Designing a minibinder for a bacterial CinA C-terminal domain-containing protein

Target sequence: MTSLFPDDLIDLAERVLDENRAAGRRIAVAESCTGGLVAGLLTEIAGASDVLDRGFVTYSNGAKQDVLGVHSDMIDTFGAVSIATAWAMALGALEHSDADIAVAITGIAGPGGGSEQKPVGTVVFARAERGGDPEDIAADSQLFENADRTEIRLQAVRCALELLLPGADRPSSDTDADGAEDEVGAP

Starting 64-residue minibinder: EDDEDDEDDEDEDEGESGSFRRQLRRDIRAAMKQAKELMKQGDNPEARRRLDAIKRIYELFLRR

A model of the two together, with the target as the first chain:
């Protein structure tokens, strides 16, 4: 099996698509440092068009403003790599799409661009849901130490996909005792 | 002047919620420091806009 992506990311992308399809939700992604890798991975899976509405690659700060409507005061105040900017990117992705859920990724993949406050490997994520309020926002901040540019970007792809899982933040939806192997009607 | 290093924040809620809030508090603190530097240069409309943005983000995420 020859793929552009590691098998475990392929498996995760399939889960994201299957679970959002089952939930009747379409997704959008707003990427900066990942450069389109999240959307690219999702589209590697046949049938992705039922679930993925669109992706935005807003690599520059101007693109975040022009394409996603991120106000310049957010970027000026908090920087492009911040919870506030990732949140604004996710909201913009919802506003400029037909998606029900959006994830945004912004970070520093290196080898340059880091600082003492935010070293290379700092990546910030946010998820927003249509019709949700701020209390339903999920966000994450990760520091991928001892990783090169490619590994930082792939780990960021993984984190973004995990945020797109419909039940990711539900602590007590206890279906794990299901043992539900696929009901492949054995023999 | 940097006596406000909130080392207390890092021990609260190490779970998912703690990581998010910890990073957000760091972002706010850095933004406040930059706004203070701009204000030392005299009356500065940019510093005012940054303080308003900080207040909005604080109210949205840290007052719920």
């Amino acid at each position: 099996m020859t793929s552009l992506f590691p098998d475990d990311l392929i498996d995760l992308a399939e889960r994201v698509l299957d679970e959002n399809r089952a939930a009747g939700r379409r997704i959008a992604v707003a990427e900066s440092c990942t450069g389109g890798l999240v959307a690219g991975l999702l589209t590697e899976i046949a049938g992705a068009s039922d679930v993925l509405d669109r992706g935005f690659v807003t690599y520059s700060n101007g693109a975040k403003q022009d394409v996603l409507g991120v106000h310049s005061d957010m970027i000026d105040t908090f920087g492009a790599v911040s919870i506030a900017t990732a949140w604004a990117m996710a909201l913009g992705a919802l506003e400029h799409s037909d998606a029900d859920i959006a994830v945004a990724i912004t970070g520093i993949a290196g080898p340059g661009g880091g600082s003492e406050q935010k070293p290379v490997g700092t990546v910030v994520f946010a998820r927003a849901e249509r019709g949700g309020d701020p209390e339903d926002i999920a966000a994450d901040s990760q520091l991928f130490e001892n990783a090169d540019r490619t590994e930082i970007r792939l780990q960021a792809v993984r984190c973004a996909l995990e945020l797109l899982l419909p039940g990711a933040d539900r602590p007590s939806s206890d279906t794990d005792a299901d043992g539900a192997e696929d009901e492949v009607g054995a023999p | 002047e940097d006596d406000e290093d909130d080392e207390d924040d890092e021990d609260e809620d190490e779970g998912e919620s703690g990581s998010f809030r910890r990073q957000l508090r760091r972002d706010i603190r850095a933004a406040m420091k930059q706004a203070k530097e701009l204000m030392k240069q005299g009356d500065n409309p940019e510093a005012r806009r940054r303080l308003d943005a900080i207040k909005r983000i604080y109210e949205l995420f840290l007052r719920r």

All structures and binding effects here are computed predictions, and none has been tested by experiment.

The starting design is the first incumbent, the best so far, on which a variant is built. Its Arg50, in helix 2, rests against target Thr77. True or false: R50Q is predicted to favor binding? False; it is predicted to disfavor binding greatly, and the variant cannot be placed reliably. Glutamine is shorter and uncharged, so it may be a poor match for a surface bearing target Asp73 and Asp76.

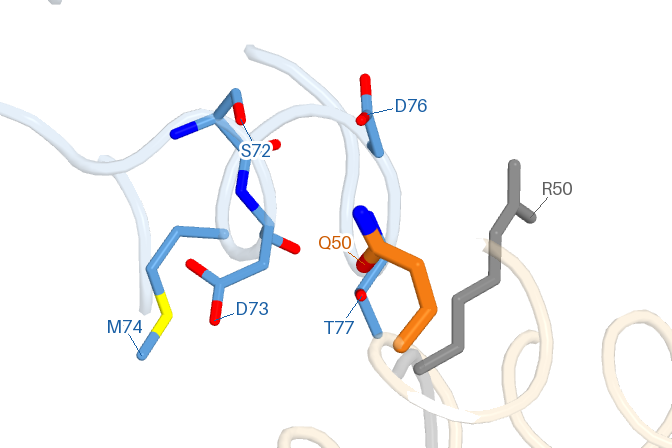
R50Q near target Asp73, Asp76 and Thr77, with the old side chain gray, the new one orange and target residues blue. Throughout, dashed lines are the polar contacts of just the one model drawn; the text counts only contacts that most of the models share.

Binder Leu24, Ala53 and Phe61 touch target Ile83, Thr77 and Trp87, respectively. Would you expect L24E, A53L and F61Y together to loosen the hold? Yes, the predicted hold is far looser, with no dependable arrangement. Putting a charge against nonpolar Ile83 could be costly, but the three effects cannot be separated.

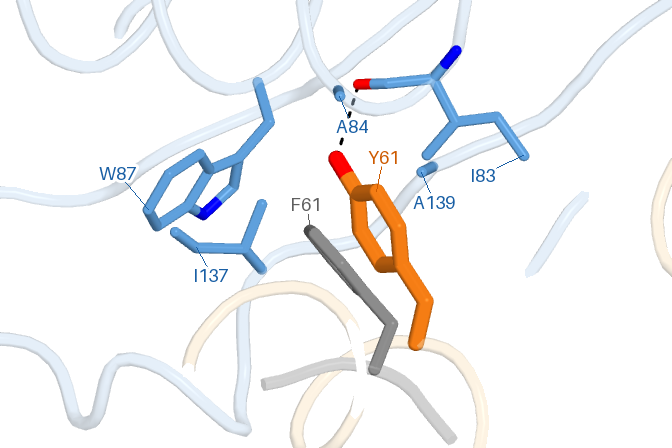
F61Y near target Trp87, Ile137 and Ala139.

Gln23, in the binder's helix 1, lies against target Ile83 and Ser141. Is Q23R affinity-enhancing, affinity-reducing or neutral? Strongly affinity-reducing, by prediction, and the binder's position becomes uncertain. Arginine may be too long here, or repelled by nearby target Lys118.

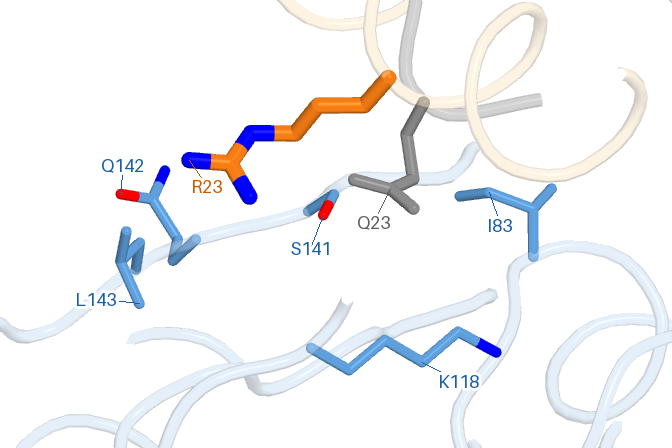
Q23R near target Ile83, Lys118 and Ser141.

Phe20, also in helix 1, contacts target Ile83 and Ala139. Weaker or stronger: the binder with F20W? Much stronger in the model, and this variant becomes the incumbent. Tryptophan keeps both contacts and reaches target Asp140, while the binder shifts and its Ser19 loses a hydrogen bond to the backbone of target Ser141. The larger ring probably covers this patch more fully.

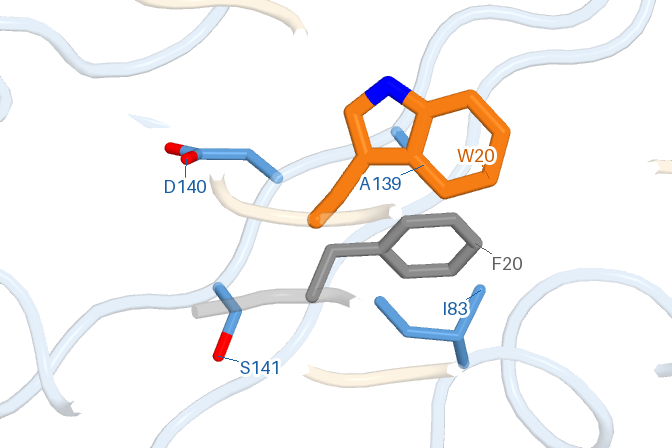
F20W beside target Ile83, Ala139 and Asp140.

Binder Ile57 nestles among target Met74, Phe78, Ala84 and Trp87, whereas binder Glu16 and Arg26 have no lasting partners. Is binding enhanced by E16D, R26I and I57L? No, predicted binding is greatly diminished. Leu57 misses Met74, and the other two still make no steady contact. The binder moves, gaining some contacts but losing others, including the salt bridge from its Asp27 to target Lys118. Isoleucine's branching may fit better, though I57L is not tested alone.

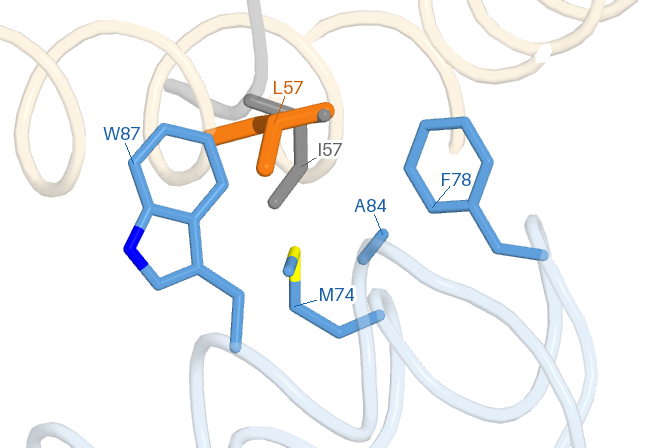
I57L among target Met74, Phe78, Ala84 and Trp87.

Binder Glu46 sits near the like-charged target Asp76, while binder Arg29 and Gln34 do not steadily touch the target. Would a variant with R29K, Q34L and E46V be preferred over the incumbent? No, the incumbent is predicted to bind better. None of the new side chains engages the target. The like-charge pairing disappears and binder Arg50 gains a hydrogen bond to Asp76's backbone, so the contacts do not explain the decline.

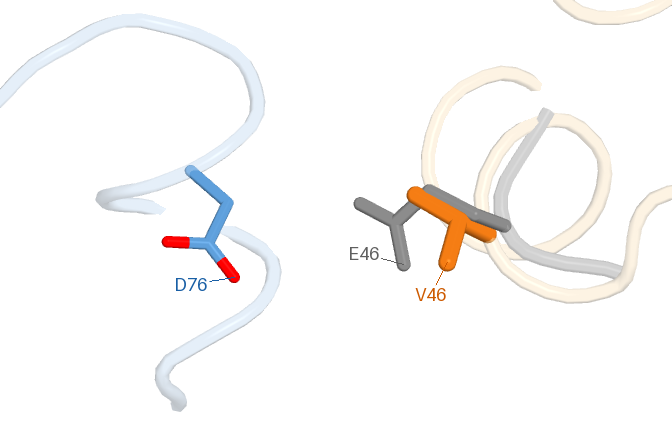
E46V near target Asp76.

Binder Asp27 forms a salt bridge with target Lys118, binder Ala53 touches target Thr77, and binder Phe61 meets target Trp87 and Ile137. True or false: D27E, A53T and F61L together are predicted to favor binding? True, and all three pass into the new incumbent. Glu27 gives up the salt bridge to lie against target Ser82 and Ile83, hydrogen bonding to the latter's backbone. Thr53 adds target Met74 and Phe78, and Leu61 keeps its predecessor's partners. As the binder shifts, its Ile28 reaches Phe78 and its Trp20 leaves target Asp140. The new hydrogen bond and fuller packing may both help, but no single mutation can be credited.

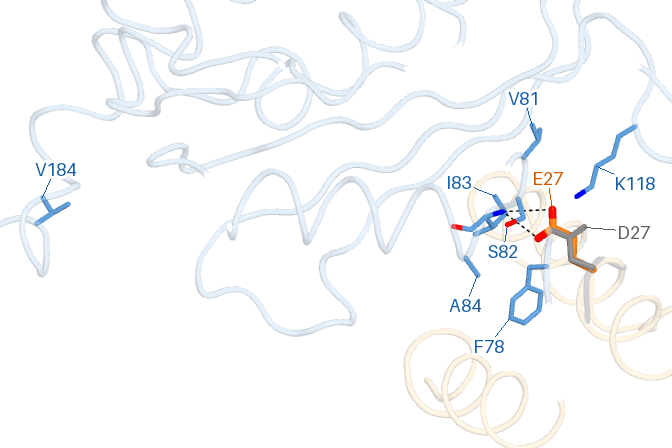
D27E near target Ser82, Ile83 and Lys118.

Binder Leu60 leans on target Trp87, while Asp6 in the binder's acidic tail and Ser17 in helix 1 have no stable contacts. Would you expect D6E, S17D and L60R to loosen the hold? No, the modeled hold is about the same, and the incumbent stays. Arg60 still meets Trp87 after a shift in position, and the other two remain unengaged.

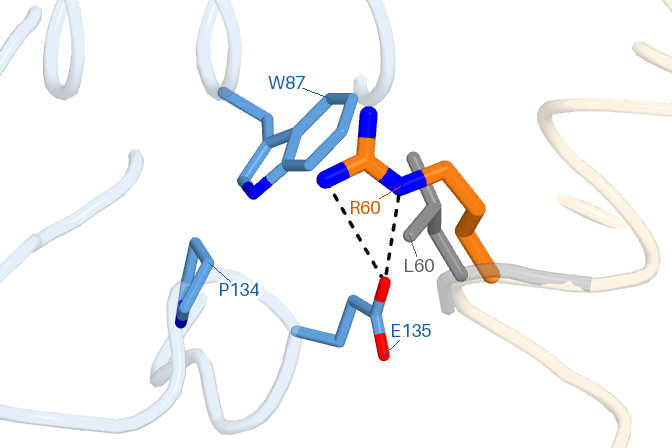
L60R near target Trp87, Pro134 and Glu135.

How would you classify L60R alone, replacing that same leucine beside target Trp87: affinity-enhancing, affinity-reducing or neutral? Neutral in the prediction, so Leu60 remains. The binder again shifts and keeps the contact. Arginine's long stem and flat charged tip can both lie against an aromatic ring, which may let it stand in for leucine.

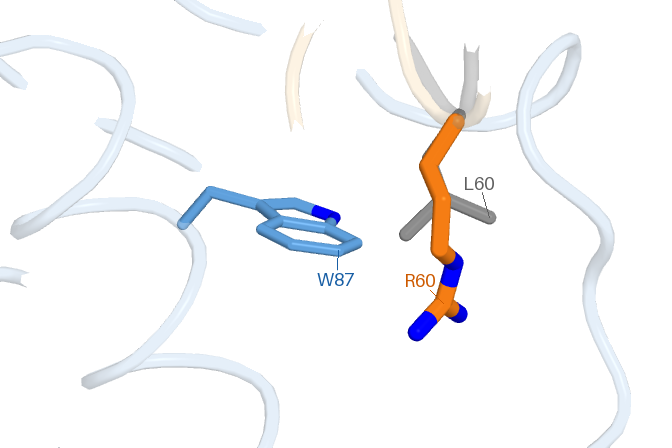
L60R beside target Trp87.

Ile28, in the binder's helix 1, touches target Phe78. Weaker or stronger with I28A? The prediction is weaker. Alanine only grazes the ring, and binder Ile54 loses contact with it too. A new salt bridge between binder Arg49 and target Asp73 does not compensate. A lone methyl group probably leaves too little nonpolar bulk around Phe78.

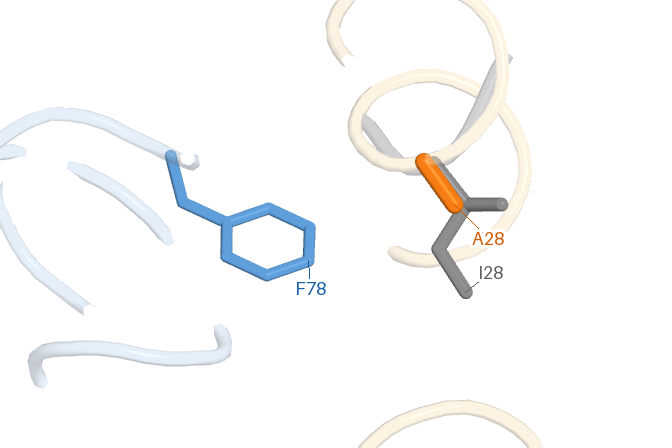
I28A beside target Phe78.

Arg56, in the binder's helix 2, has no consistent partner on the target. Is binding enhanced by R56F? No, predicted binding is essentially unaltered, and the mutation is dropped. Phe56 reaches target Trp87, binder Arg49 touches target Asp73, and binder Arg64 forms a salt bridge with target Glu135. These contacts may be too peripheral to matter.

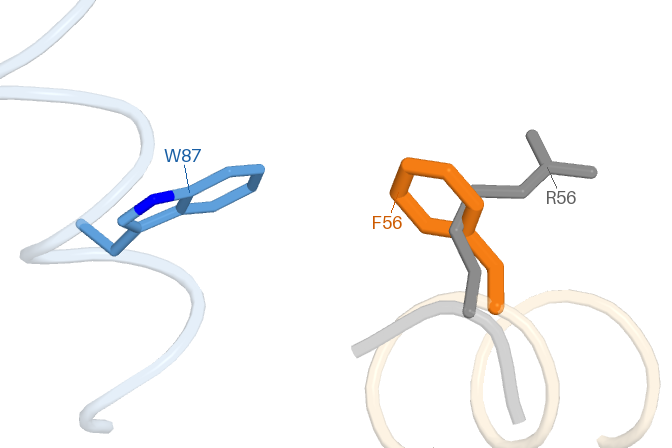
R56F beside target Trp87.

Binder Ser19 now lacks a steady contact, binder Gln23 touches target Ile83 and Ser141, and binder Leu61 meets target Trp87 and Ile137. Would S19A, Q23E and L61F together be preferred over the incumbent? No; neither design is predicted to bind better, so the incumbent stands. Ala19 stays unengaged, Glu23 retains only Ile83, and Phe61 adds target Glu135. Binder Glu27 pairs with target Lys118, while binder Ile54 leaves target Phe78. Gains and losses may cancel.

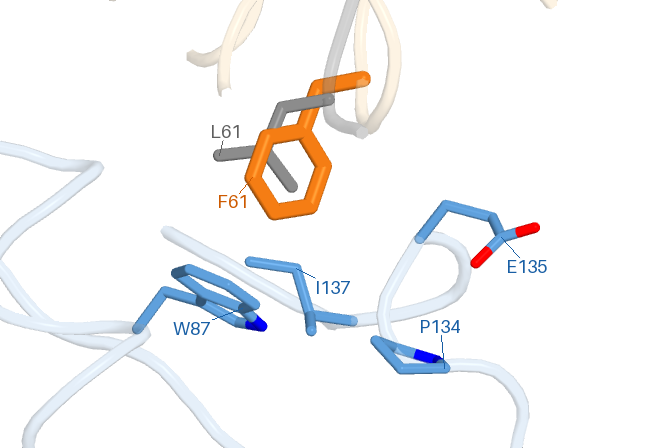
L61F near target Trp87, Glu135 and Ile137.

Binder Glu27 touches target Ser82 and Ile83 and bonds to Ile83's backbone, binder Thr53 contacts target Met74, Thr77 and Phe78, and binder Leu60 meets target Trp87. True or false: E27D, T53L and L60K are predicted to favor binding? False; predicted binding hardly changes, and none is kept. Asp27 preserves the hydrogen bond and pairs with target Lys118, Leu53 adds target Asp73, and Lys60 trades Trp87 for a salt bridge with target Glu135. Binder Ile28 loses Phe78. Either acid can evidently reach the backbone, and the new charge pairs may merely offset lost packing.

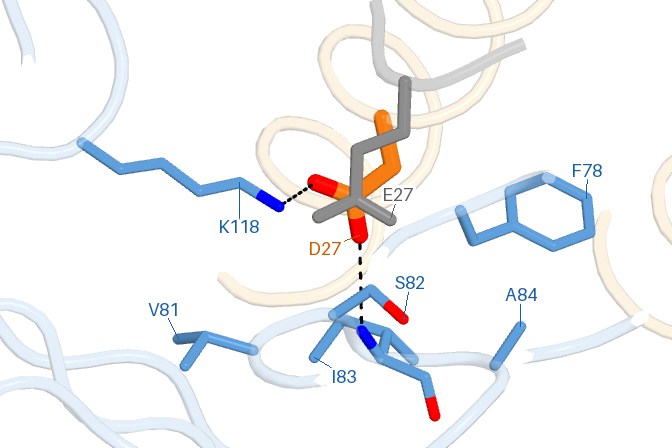
E27D near target Ser82, Ile83 and Lys118.

Binder Leu24 touches target Ile83, binder Ile57 sits among target Met74, Phe78, Ala84 and Trp87, and binder Leu61 meets target Trp87 and Ile137. Would you expect L24V, I57N and L61Y to loosen the hold? Yes, drastically in the model, which finds no convincing placement. Polar asparagine in such greasy surroundings is a plausible cause, though the shorter valine or the tyrosine hydroxyl could also contribute.

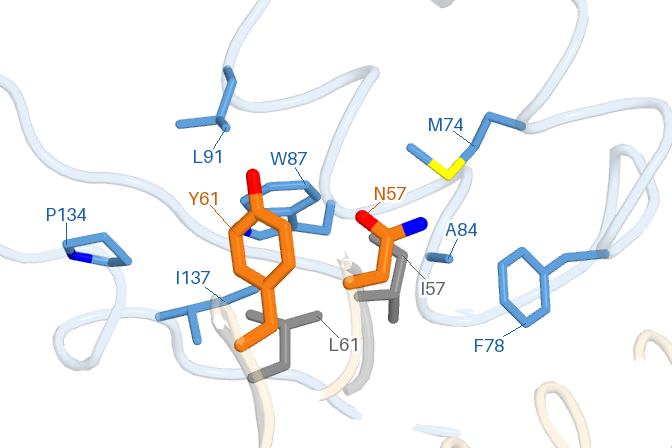
I57N and L61Y near target Met74, Phe78, Trp87 and Ile137.

Glu59, in the binder's helix 2, makes no regular contact with the target. Is E59N affinity-enhancing, affinity-reducing or neutral? It is predicted to be neutral and is not adopted. The binder shifts and its Thr53 leaves target Phe78, but Asn59 also stays clear of the target, which probably explains the indifference.

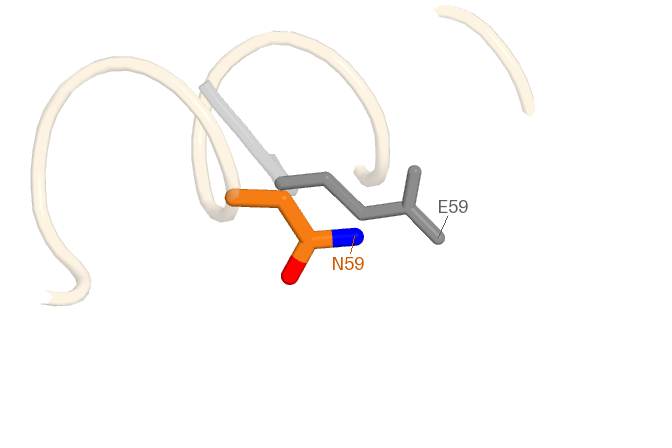
E59N, with no target residue close enough to be drawn.

Binder Glu27 bonds to the backbone of target Ile83, binder Ile54 touches target Thr77 and Phe78, and binder Leu60 meets target Trp87. Weaker or stronger with E27P, I54F and L60M? Far weaker by prediction, with no trustworthy structure for the complex. Proline cannot make that side-chain bond and tends to kink helices, while phenylalanine may crowd position 54. Either could be responsible.

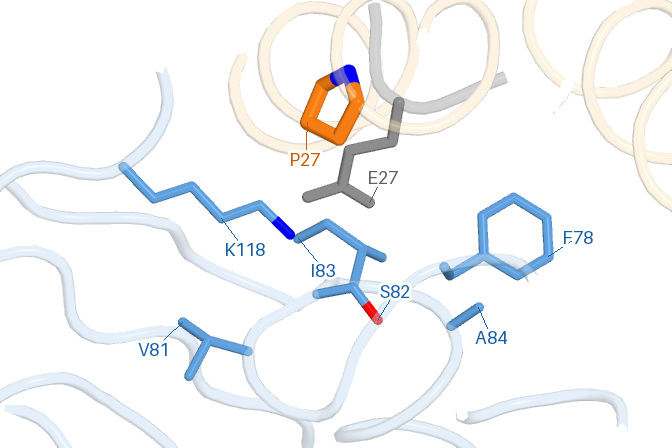
E27P near target Ser82, Ile83 and Lys118.

Binder Ile28 touches target Phe78, binder Lys33 has no firm partner, and binder Thr53 contacts target Met74, Thr77 and Phe78. Is binding enhanced by I28L, K33R and T53I? No, computed binding is sharply diminished. Leu28 keeps Phe78, Arg33 stays unengaged, and Ile53 adds target Asp73, while binder Ile57 loses target Ala84. The altered shapes may disturb the fit, but the contacts hardly account for so large a drop.

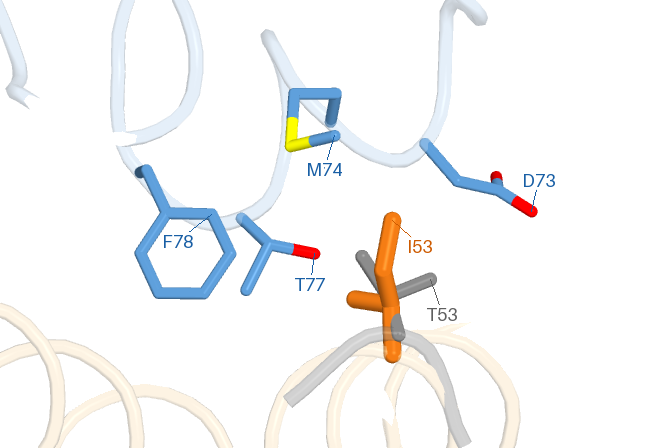
T53I among target Asp73, Met74, Thr77 and Phe78.

The best design overall carries F20W, D27E, A53T and F61L. It has a confidently modeled interface and is predicted to bind far better than the starting design.

Final sequence: EDDEDDEDDEDEDEGESGSWRRQLRREIRAAMKQAKELMKQGDNPEARRRLDTIKRIYELLLRR

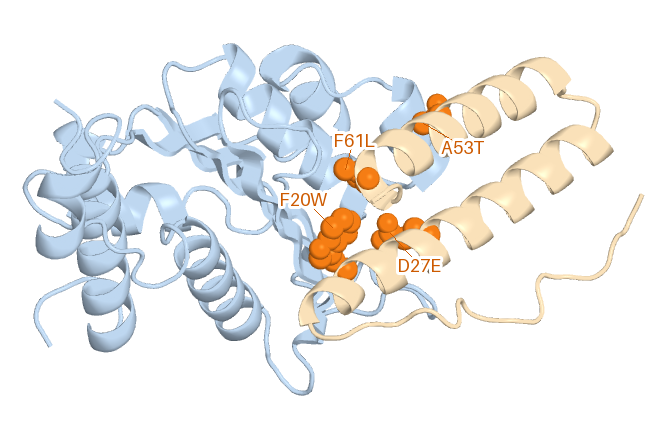
The final complex, with the target pale blue, the binder pale orange and side chains that differ from the start as orange spheres.

What does this target want from a binder? The predictions favor close nonpolar packing around target Phe78, Ile83 and Trp87. On the binder's helix 1, that means tryptophan at 20 against target Ile83, Ile137 and Ala139, leucine at 24, and isoleucine rather than alanine at 28. They also favor glutamine at 23, with glutamate apparently tolerated, and an acid at 27 that reaches the backbone of target Ile83.

On helix 2, the predictions favor Arg50 beside target Asp76 and Thr77, with Thr53, Ile54 and Ile57 around target Phe78. Leucine or phenylalanine suits position 61 beside target Trp87, while 56, 59 and 60 appear more forgiving. Arginine at 23 and glutamine at 50 are the clearest things to avoid. Polar residues at 24 or 57, proline at 27, phenylalanine at 54 and tyrosine at 61 are also suspect, though each appears only alongside other mutations. Extra contacts or salt bridges at the rim do not by themselves promise better predicted binding.